The target is a TfoX N-terminal domain-containing protein from a Candidatus Rokubacteria bacterium: MPAGAGVKWPPAPAALVRRFALATGRLRGVEARKMFGYPAVFVNGNMIAGLVRDRMAIRLAAGDRERFLVLPGATPFIAMKGRVMKQWAVVPPAMLKSPAQLGRWLTRALAHGRSLAPKPVRRSRAK

The starting binder is an antibody Fv: VH: QVQLVQSGGGVVQPGRSLKLSCLASGYSITDSFMNWVKQRPGRGLEWIGRIGSETDFTHYNQDFKDRFTISRDKSKNTLYLQMNSLRPEDTAVYYCARMDPNIFRDWGQGTLVTVSS VL: DIQMTQSPSTLSASVGDRVTITCKASENIYNGLSWYQQKPGKAPKLLIYGASSLHTGVPSRFSGSGSGTDFTLTISSLQPDDFATYYCGQNYSGKHTFGQGTKVEVK

The predicted pose of the binder on its target:
Amino acid sequence: MPAGAGVKWPPAPAALVRRFALATGRLRGVEARKMFGYPAVFVNGNMIAGLVRDRMAIRLAAGDRERFLVLPGATPFIAMKGRVMKQWAVVPPAMLKSPAQLGRWLTRALAHGRSLAPKPVRRSRAK
Amino acid sequence: QVQLVQSGGGVVQPGRSLKLSCLASGYSITDSFMNWVKQRPGRGLEWIGRIGSETDFTHYNQDFKDRFTISRDKSKNTLYLQMNSLRPEDTAVYYCARMDPNIFRDWGQGTLVTVSS
Amino acid sequence: DIQMTQSPSTLSASVGDRVTITCKASENIYNGLSWYQQKPGKAPKLLIYGASSLHTGVPSRFSGSGSGTDFTLTISSLQPDDFATYYCGQNYSGKHTFGQGTKVEVK
């Protein structure tokens, strides 16, 4: 989820941050990170879900994504240059209030993330 | 420039079948969800269903699911509507429409289907 | 299913008039509403998407407003080319639905 370089993005609404943390906290084997100041979760170096401004985005296999986009309020994720991001969709507002439904789709996102080639992660170690 | 050119309409008897075509140009039909929309005389627009972009996943309005099938031929850049067991109430103009990304931005010219004894 | 109700069904107007057409959704659709223009024997043509965004090439006398359940299409000064039927349609649900139409005709 890229954001424009040198642009300060507003913080995500606190309620959205809490809902994201609760839903993704149920996932096993994920790594929480920040991407341009927004919460995101990864598996094997691949992002599977994250927040951007006031929205939650989820990464899904093509078939799951097309089924997801049938749901009321689900939309394709559009990058800053107007490009539709393959594999990504915006979680509908109503689903953010449905922990069971959101959890089922996050389980699908985790399975997709695990099927992708791992991305190497290099980290500085400091005390 | 996006264009959607439709064909395959006509007059048919009740109980018969008809297959409508929608030829797209200016883009690949695998880049957008493609849809069919029905308009009966004196009535509004009614969404029939769509086919996916990266896969052939289809989603239908329940009123049409039993008798109508949406398909495509990627090599011909063509969308199809197979209509079976046609009834007089299926008499309508049928439009194909491109979603970009989730809005009906481009429409075909419409194909008239008349179901009459 | 999300029902879309337009008002009025028919509207008589003169060139130069300000025309207002309303569309009401049976449940919250946020800004997931589009407006279309259709002339006899022609396909619908997109005017406005996202409740208020003007589609490319559409004259600036067209505007859309509203969110949630109540939406309005306004033509600020009606032109001869604007006599047509107008439809709202919701893009919030994957089962897309449309209003019944508003015919704008010569007074």

The site runs from a helix bearing A62, E66, R67, L69 and V70, through the loop L71–A74, into a strand at T75 and P76, with P93 nearby. Heavy-chain CDR-H1 and CDR-H2 face the helix, CDR-H3 meets the strand, and light-chain CDR-L3 follows the loop. Antibody residues carry the prefix H: or L: and are numbered sequentially along each chain; target residues have no prefix. All structures and effects on binding are computed, not measured. Each variant is compared with the template, the best design up to that point.

The combination of H:F104L, L:N31S and L:G32R is likely an improvement, and becomes the template. In CDR-L1, arginine replaces a glycine that had no steady contact and hydrogen-bonds to the backbone of G73. The other positions make no lasting contact before or after. The new bond is a plausible source of the gain, though the mutations are not separated.

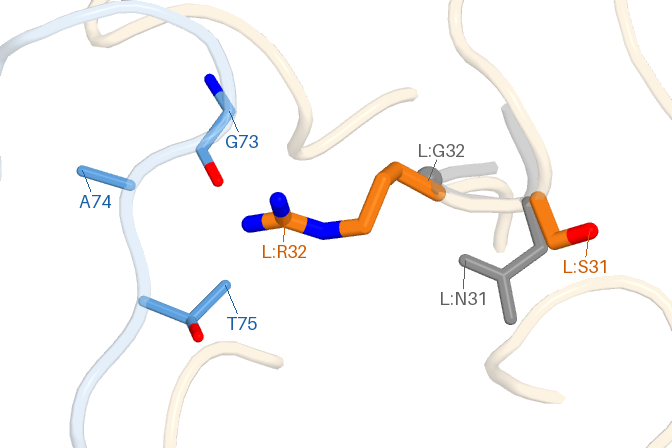
L:G32R and L:N31S beside G73, A74 and T75, with old side chains gray, new ones orange and target residues blue. The close-ups each come from a single predicted structure, whose polar contacts are dashed; the text goes by what most predictions agree on, which may be fewer bonds.

The variant with H:E54T and L:Y30V is predicted to bind far worse. In the template, H:E54 rests against A62 and bonds to E66 through its backbone, while L:Y30 covers P93. No reliable pose emerges, so one can only infer that the shorter, branched replacements fit these surfaces poorly.

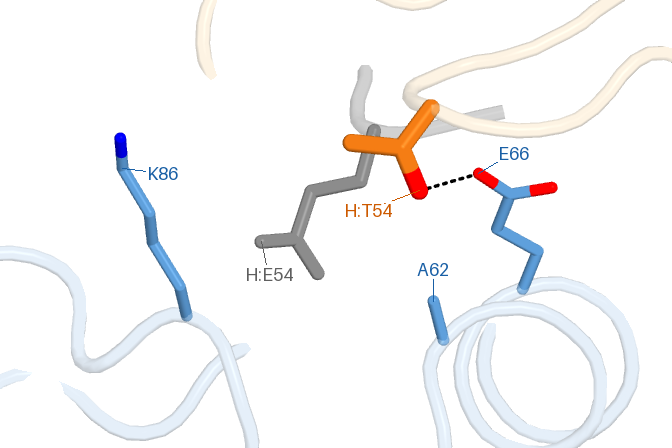
H:E54T near A62, E66 and K86.

With H:F33M, H:H59L and L:Y30F, the modelled interaction is strongly disfavoured. Leucine retains the contact with V70, and phenylalanine that with P93. Methionine, however, only grazes E66 and L69, where the H:F33 ring lay, and H:T55 loses its backbone bond to E66. A flexible chain may support this region less well than a flat ring.

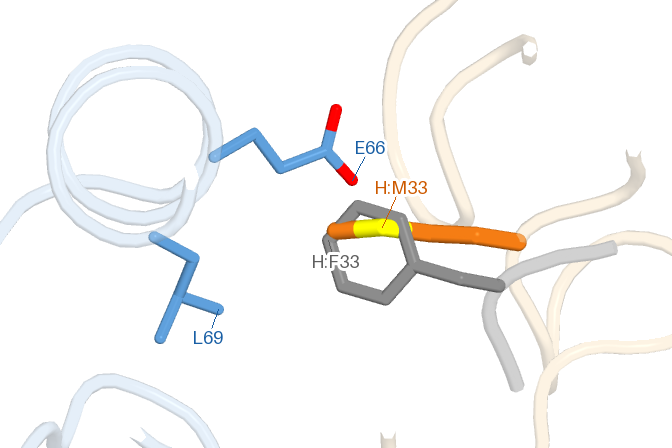
H:F33M beside E66 and L69.

The computed effect of H:E54D and H:F57P is strongly destabilizing for binding, with no dependable pose. Aspartate keeps the charge but shortens the side chain at A62. Proline removes a ring spanning E66, R67 and V70, and may also distort CDR-H2.

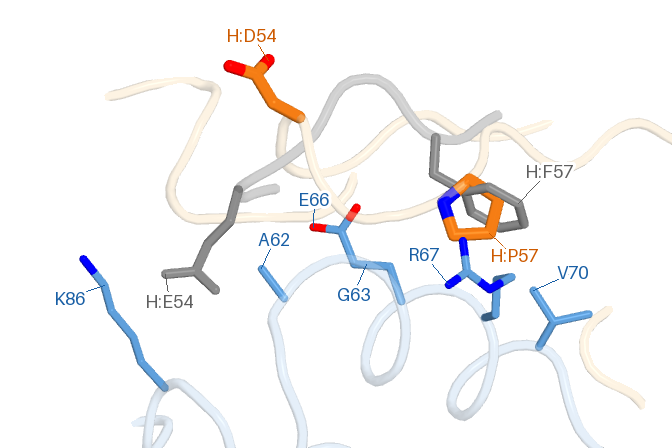
H:E54D and H:F57P on the template's pose, near A62, E66, R67 and V70.

Pairing H:F33L with L:S93T is likely a large setback. Threonine settles against P72, which serine only brushed, but leucine merely skims E66 and gives up L69. The H:T55 backbone bond disappears again, suggesting that hydrophobicity alone cannot replace the H:F33 ring.

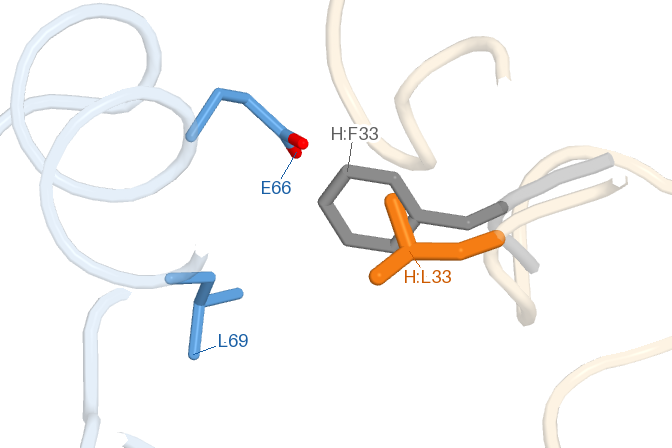
H:F33L beside E66 and L69.

The H:G52Y and L:Y30V variant is expected to bind much less well, and cannot be placed with confidence. H:G52 lies just within reach of E66, at the start of the segment that bonds to it, and may leave no room for tyrosine. The loss of the ring over P93 could also contribute.

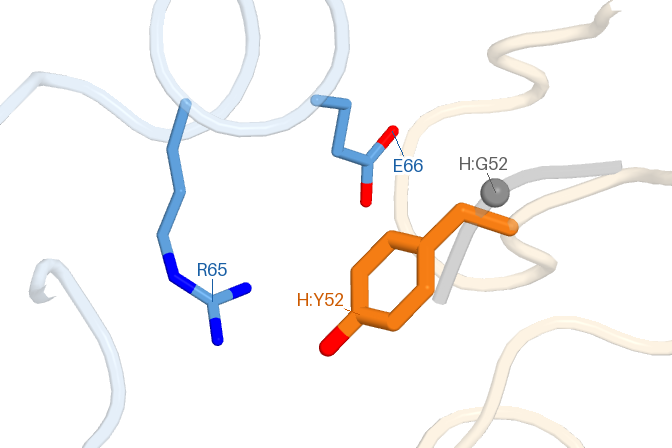
H:G52Y on the template's pose, near R65 and E66.

Under H:G52I and H:F57Y, interaction is predicted to be heavily disfavoured, and the pose is uncertain. Tyrosine preserves the ring that covered E66, R67 and V70, adding only a hydroxyl. Isoleucine beside E66 is the more drastic change and the likelier cause.

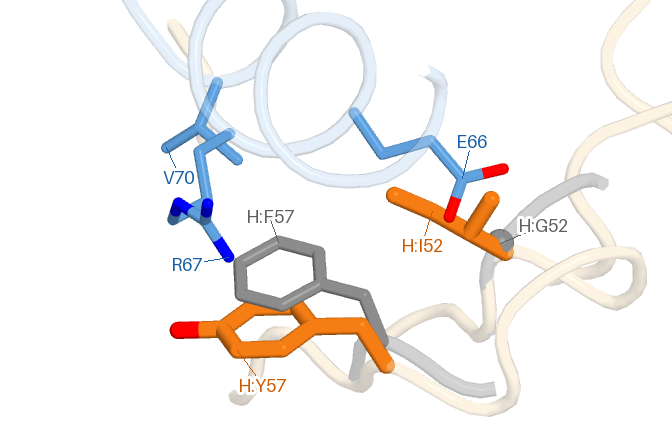
H:G52I and H:F57Y on the template's pose, near E66, R67 and V70.

For H:G52P with H:T55I, the prediction is a severe destabilization of binding, without a trustworthy pose. H:T55 contacts A62 and bonds to E66 through both backbone and hydroxyl. Isoleucine lacks that hydroxyl, while proline restricts a backbone that glycine left free.

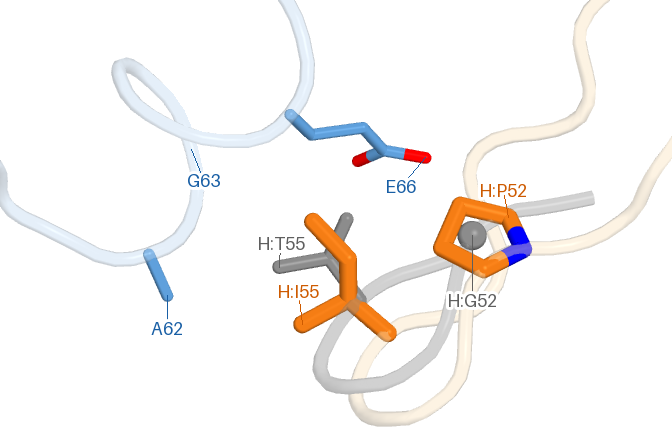
H:G52P and H:T55I near A62, G63 and E66.

Combining H:G52S with H:N102D is likely a major setback, and again leaves the pose unresolved. Even serine may crowd the approach to E66. In CDR-H3, asparagine lightly touches T75 and P76; aspartate removes its hydrogen-bond donor and adds a charge that may suit nearby backbone carbonyls poorly.

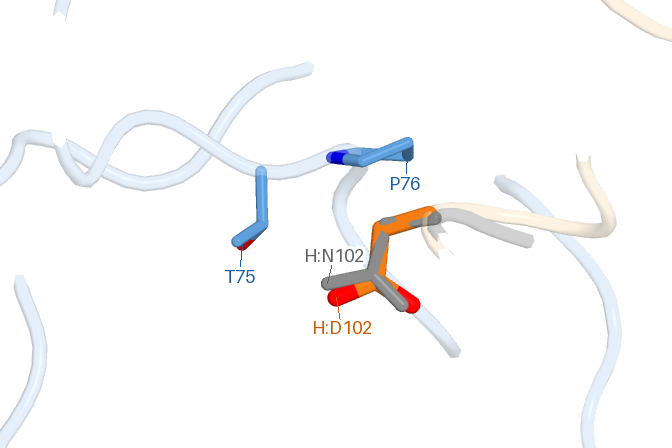
H:N102D on the template's pose, beside T75 and P76.

With L:S93M and L:G94V, the antibody is predicted to bind far worse. Methionine gains packing on P72, but valine exchanges glycine's backbone-to-backbone bond with V70 for simple packing. The heavy chain's contacts also change: H:R50 and H:E54 bond to the backbones of L69 and Q87, and H:N102 meets T75, while H:F33 packing on E66, the H:S53 side-chain bond to E66 and H:T55 packing on A62 are lost. Added bulk in CDR-L3 seems to shift the whole interface.

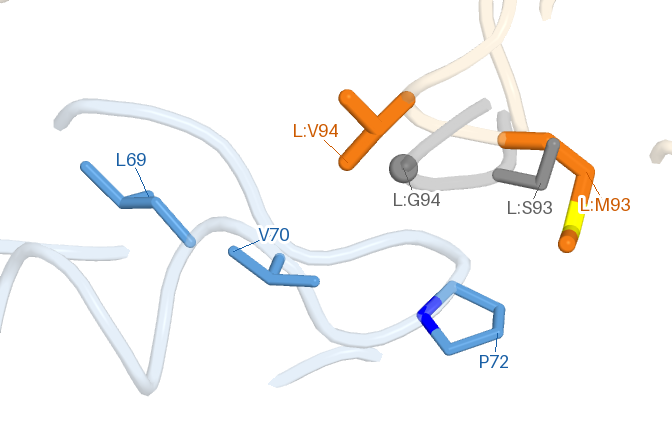
L:S93M and L:G94V beside L69, V70 and P72.

Under H:G52L and L:R32F, the computed interaction is sharply disfavoured, and no credible pose remains. Phenylalanine cannot donate arginine's hydrogen bond to G73, and leucine adds bulk next to E66. Either could be responsible.

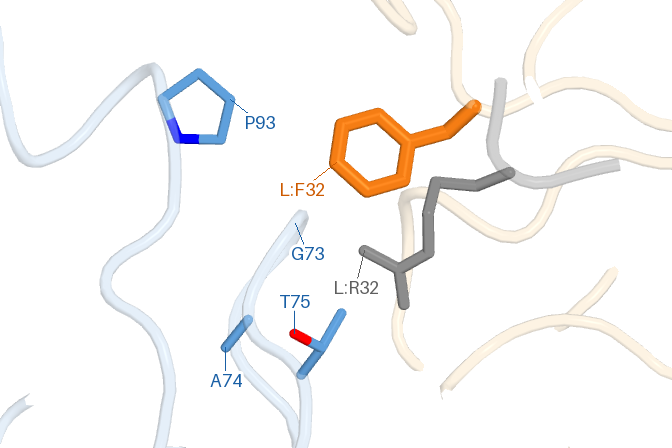
L:R32F near G73, A74, T75 and P93.

The modelled effect of H:F57V and L:Y92W is highly destabilizing for binding, with the pose in doubt. Valine probably covers less of the helix than phenylalanine. L:Y92 lies against P72 and G73 and bonds backbone to backbone with G73, an arrangement that a larger ring might disturb.

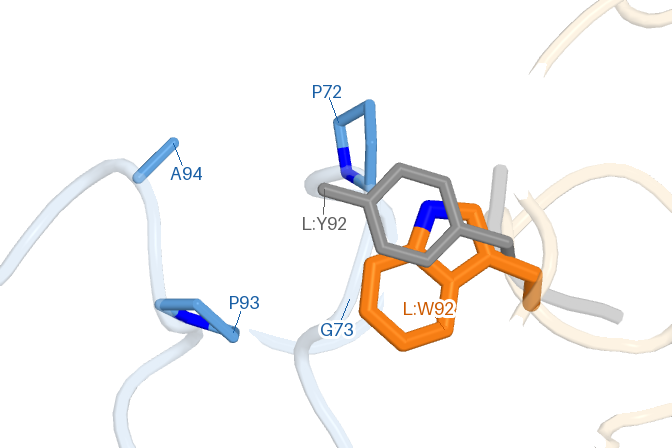
L:Y92W near P72, G73 and P93.

Introducing L:Y92H and L:S93E is likely a substantial setback, and yields no reliable placement. Histidine offers P72 and G73 a smaller, more polar ring. Glutamate puts a charge where serine brushed V70 and P72, nonpolar side chains unable to compensate for it.

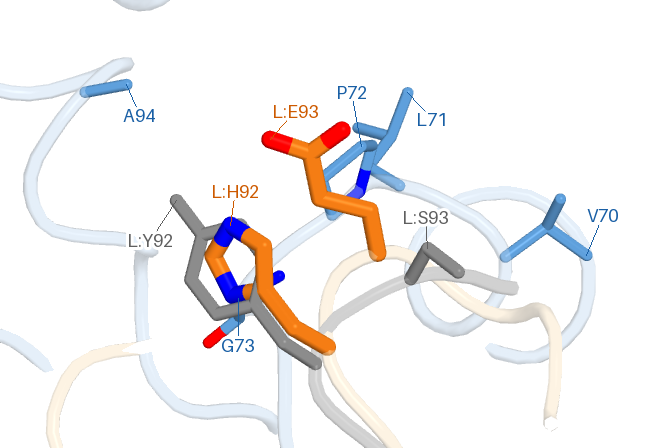
L:Y92H and L:S93E on the template's pose, near V70, P72 and G73.

The variant carrying H:F57G, L:Y92F and L:S93T is expected to bind far more weakly, and its pose is unsettled. The light-chain changes beside P72 are conservative, whereas glycine removes the entire side chain lying across E66, R67 and V70. That removal is the most plausible cause, though it is not isolated.

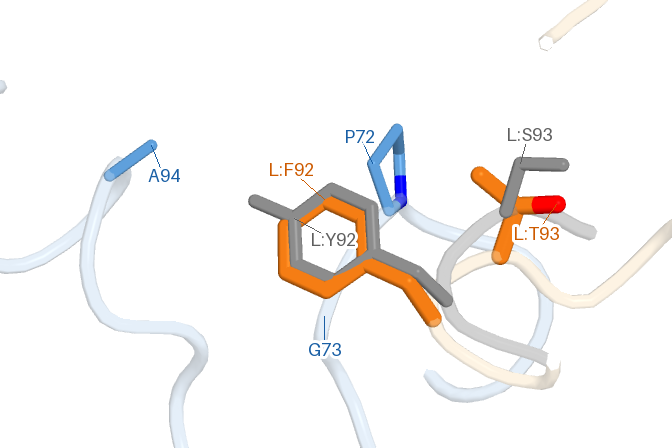
L:Y92F and L:S93T near P72 and G73.

With H:S53A and L:H96Y, interaction is predicted to be favoured, and both mutations enter the template. Alanine gives up serine's side-chain bond to E66 but keeps the backbone bond, and H:F33 loses its contact with L69. Neither residue at L:96 steadily touches the target. These contacts do not explain the gain, but they indicate that the serine hydroxyl is dispensable here.

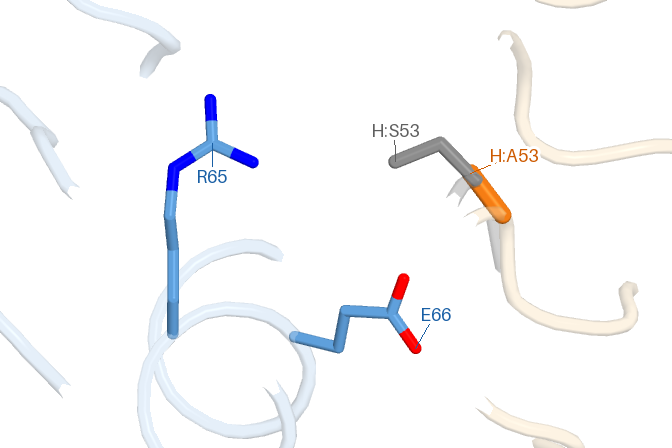
H:S53A beside R65 and E66.

The computed effect of H:S32N and H:N102K is stabilizing for binding, and the template takes up both. Position H:32 stays without steady contact. Lysine keeps asparagine's packing on P76 and adds hydrogen bonds to the backbones of L69 and A74. A long, positive donor appears to suit the carbonyls where the helix ends, consistent with the poor result for the aspartate variant.

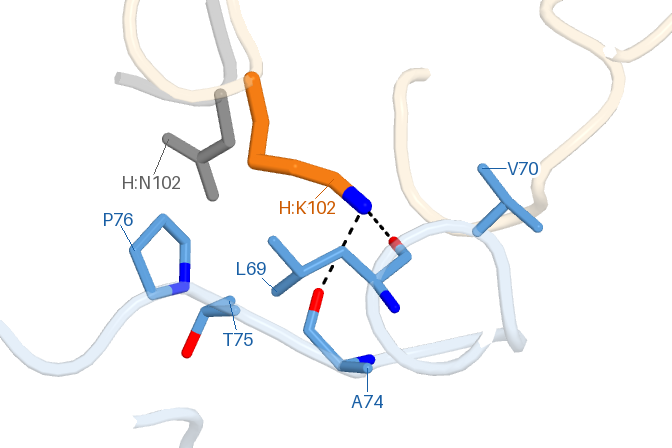
H:N102K among L69, V70, A74, T75 and P76.

Pairing H:G52A with H:T55G is likely a large setback, with no well-defined pose. Glycine removes the threonine side chain that touched A62 and bonded to E66, while alanine adds a methyl group close to E66. Every replacement of H:G52 fares badly, though always alongside another mutation.

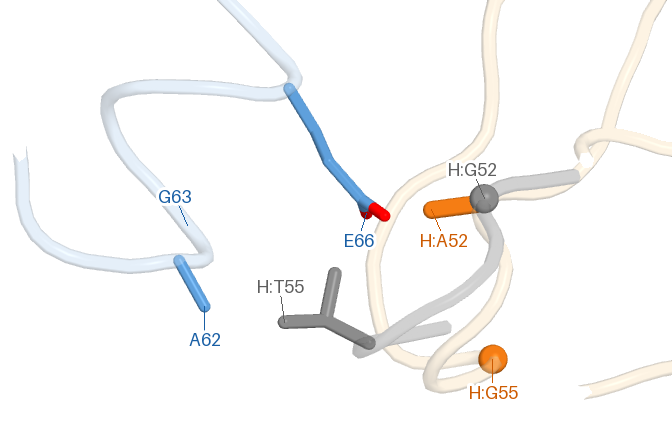
H:G52A and H:T55G on the template's pose, near A62, G63 and E66.

The best design carries H:S32N, H:S53A, H:N102K, H:F104L, L:N31S, L:G32R and L:H96Y. It has a confidently modelled interface and is predicted to bind far better than the starting antibody: VH: QVQLVQSGGGVVQPGRSLKLSCLASGYSITDNFMNWVKQRPGRGLEWIGRIGAETDFTHYNQDFKDRFTISRDKSKNTLYLQMNSLRPEDTAVYYCARMDPKILRDWGQGTLVTVSS VL: DIQMTQSPSTLSASVGDRVTITCKASENIYSRLSWYQQKPGKAPKLLIYGASSLHTGVPSRFSGSGSGTDFTLTISSLQPDDFATYYCGQNYSGKYTFGQGTKVEVK

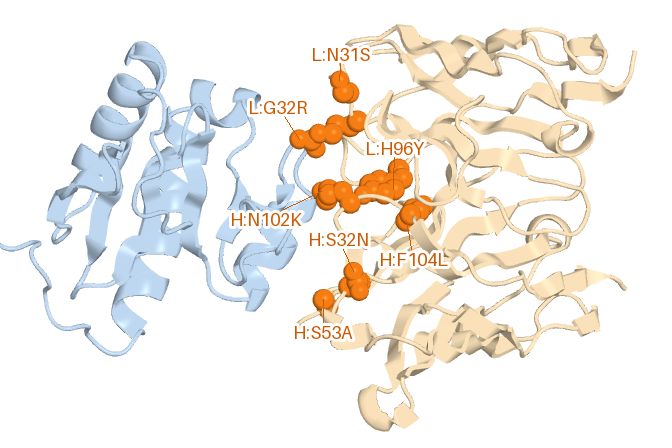
The final complex, with the target pale blue, the binder pale orange and side chains that differ from the start as orange spheres.

The predictions favour a binder that holds E66 with CDR-H2, using backbone bonds from H:53 to H:55 and the hydroxyl of H:T55, with glycine at H:52 and alanine sufficient at H:53. Glutamate is retained at H:54 against A62, despite its like charge near E66. Phenylalanines at H:33 and H:57 cover the helix, H:H59 meets V70, and H:P101 meets P76. Along the loop, L:Y92 and L:G94 pair with the backbone of G73 and V70, while long, positive donors at L:32 and H:102 reach the backbone of G73, L69 and A74.

Because mutations always come in groups, the individual preferences remain inferences. They argue against any side chain at H:52, loss of the H:T55 hydroxyl, nonaromatic replacements for the rings at H:33, H:57 and L:30, bulk at L:94, and negative charge at H:102 or L:93.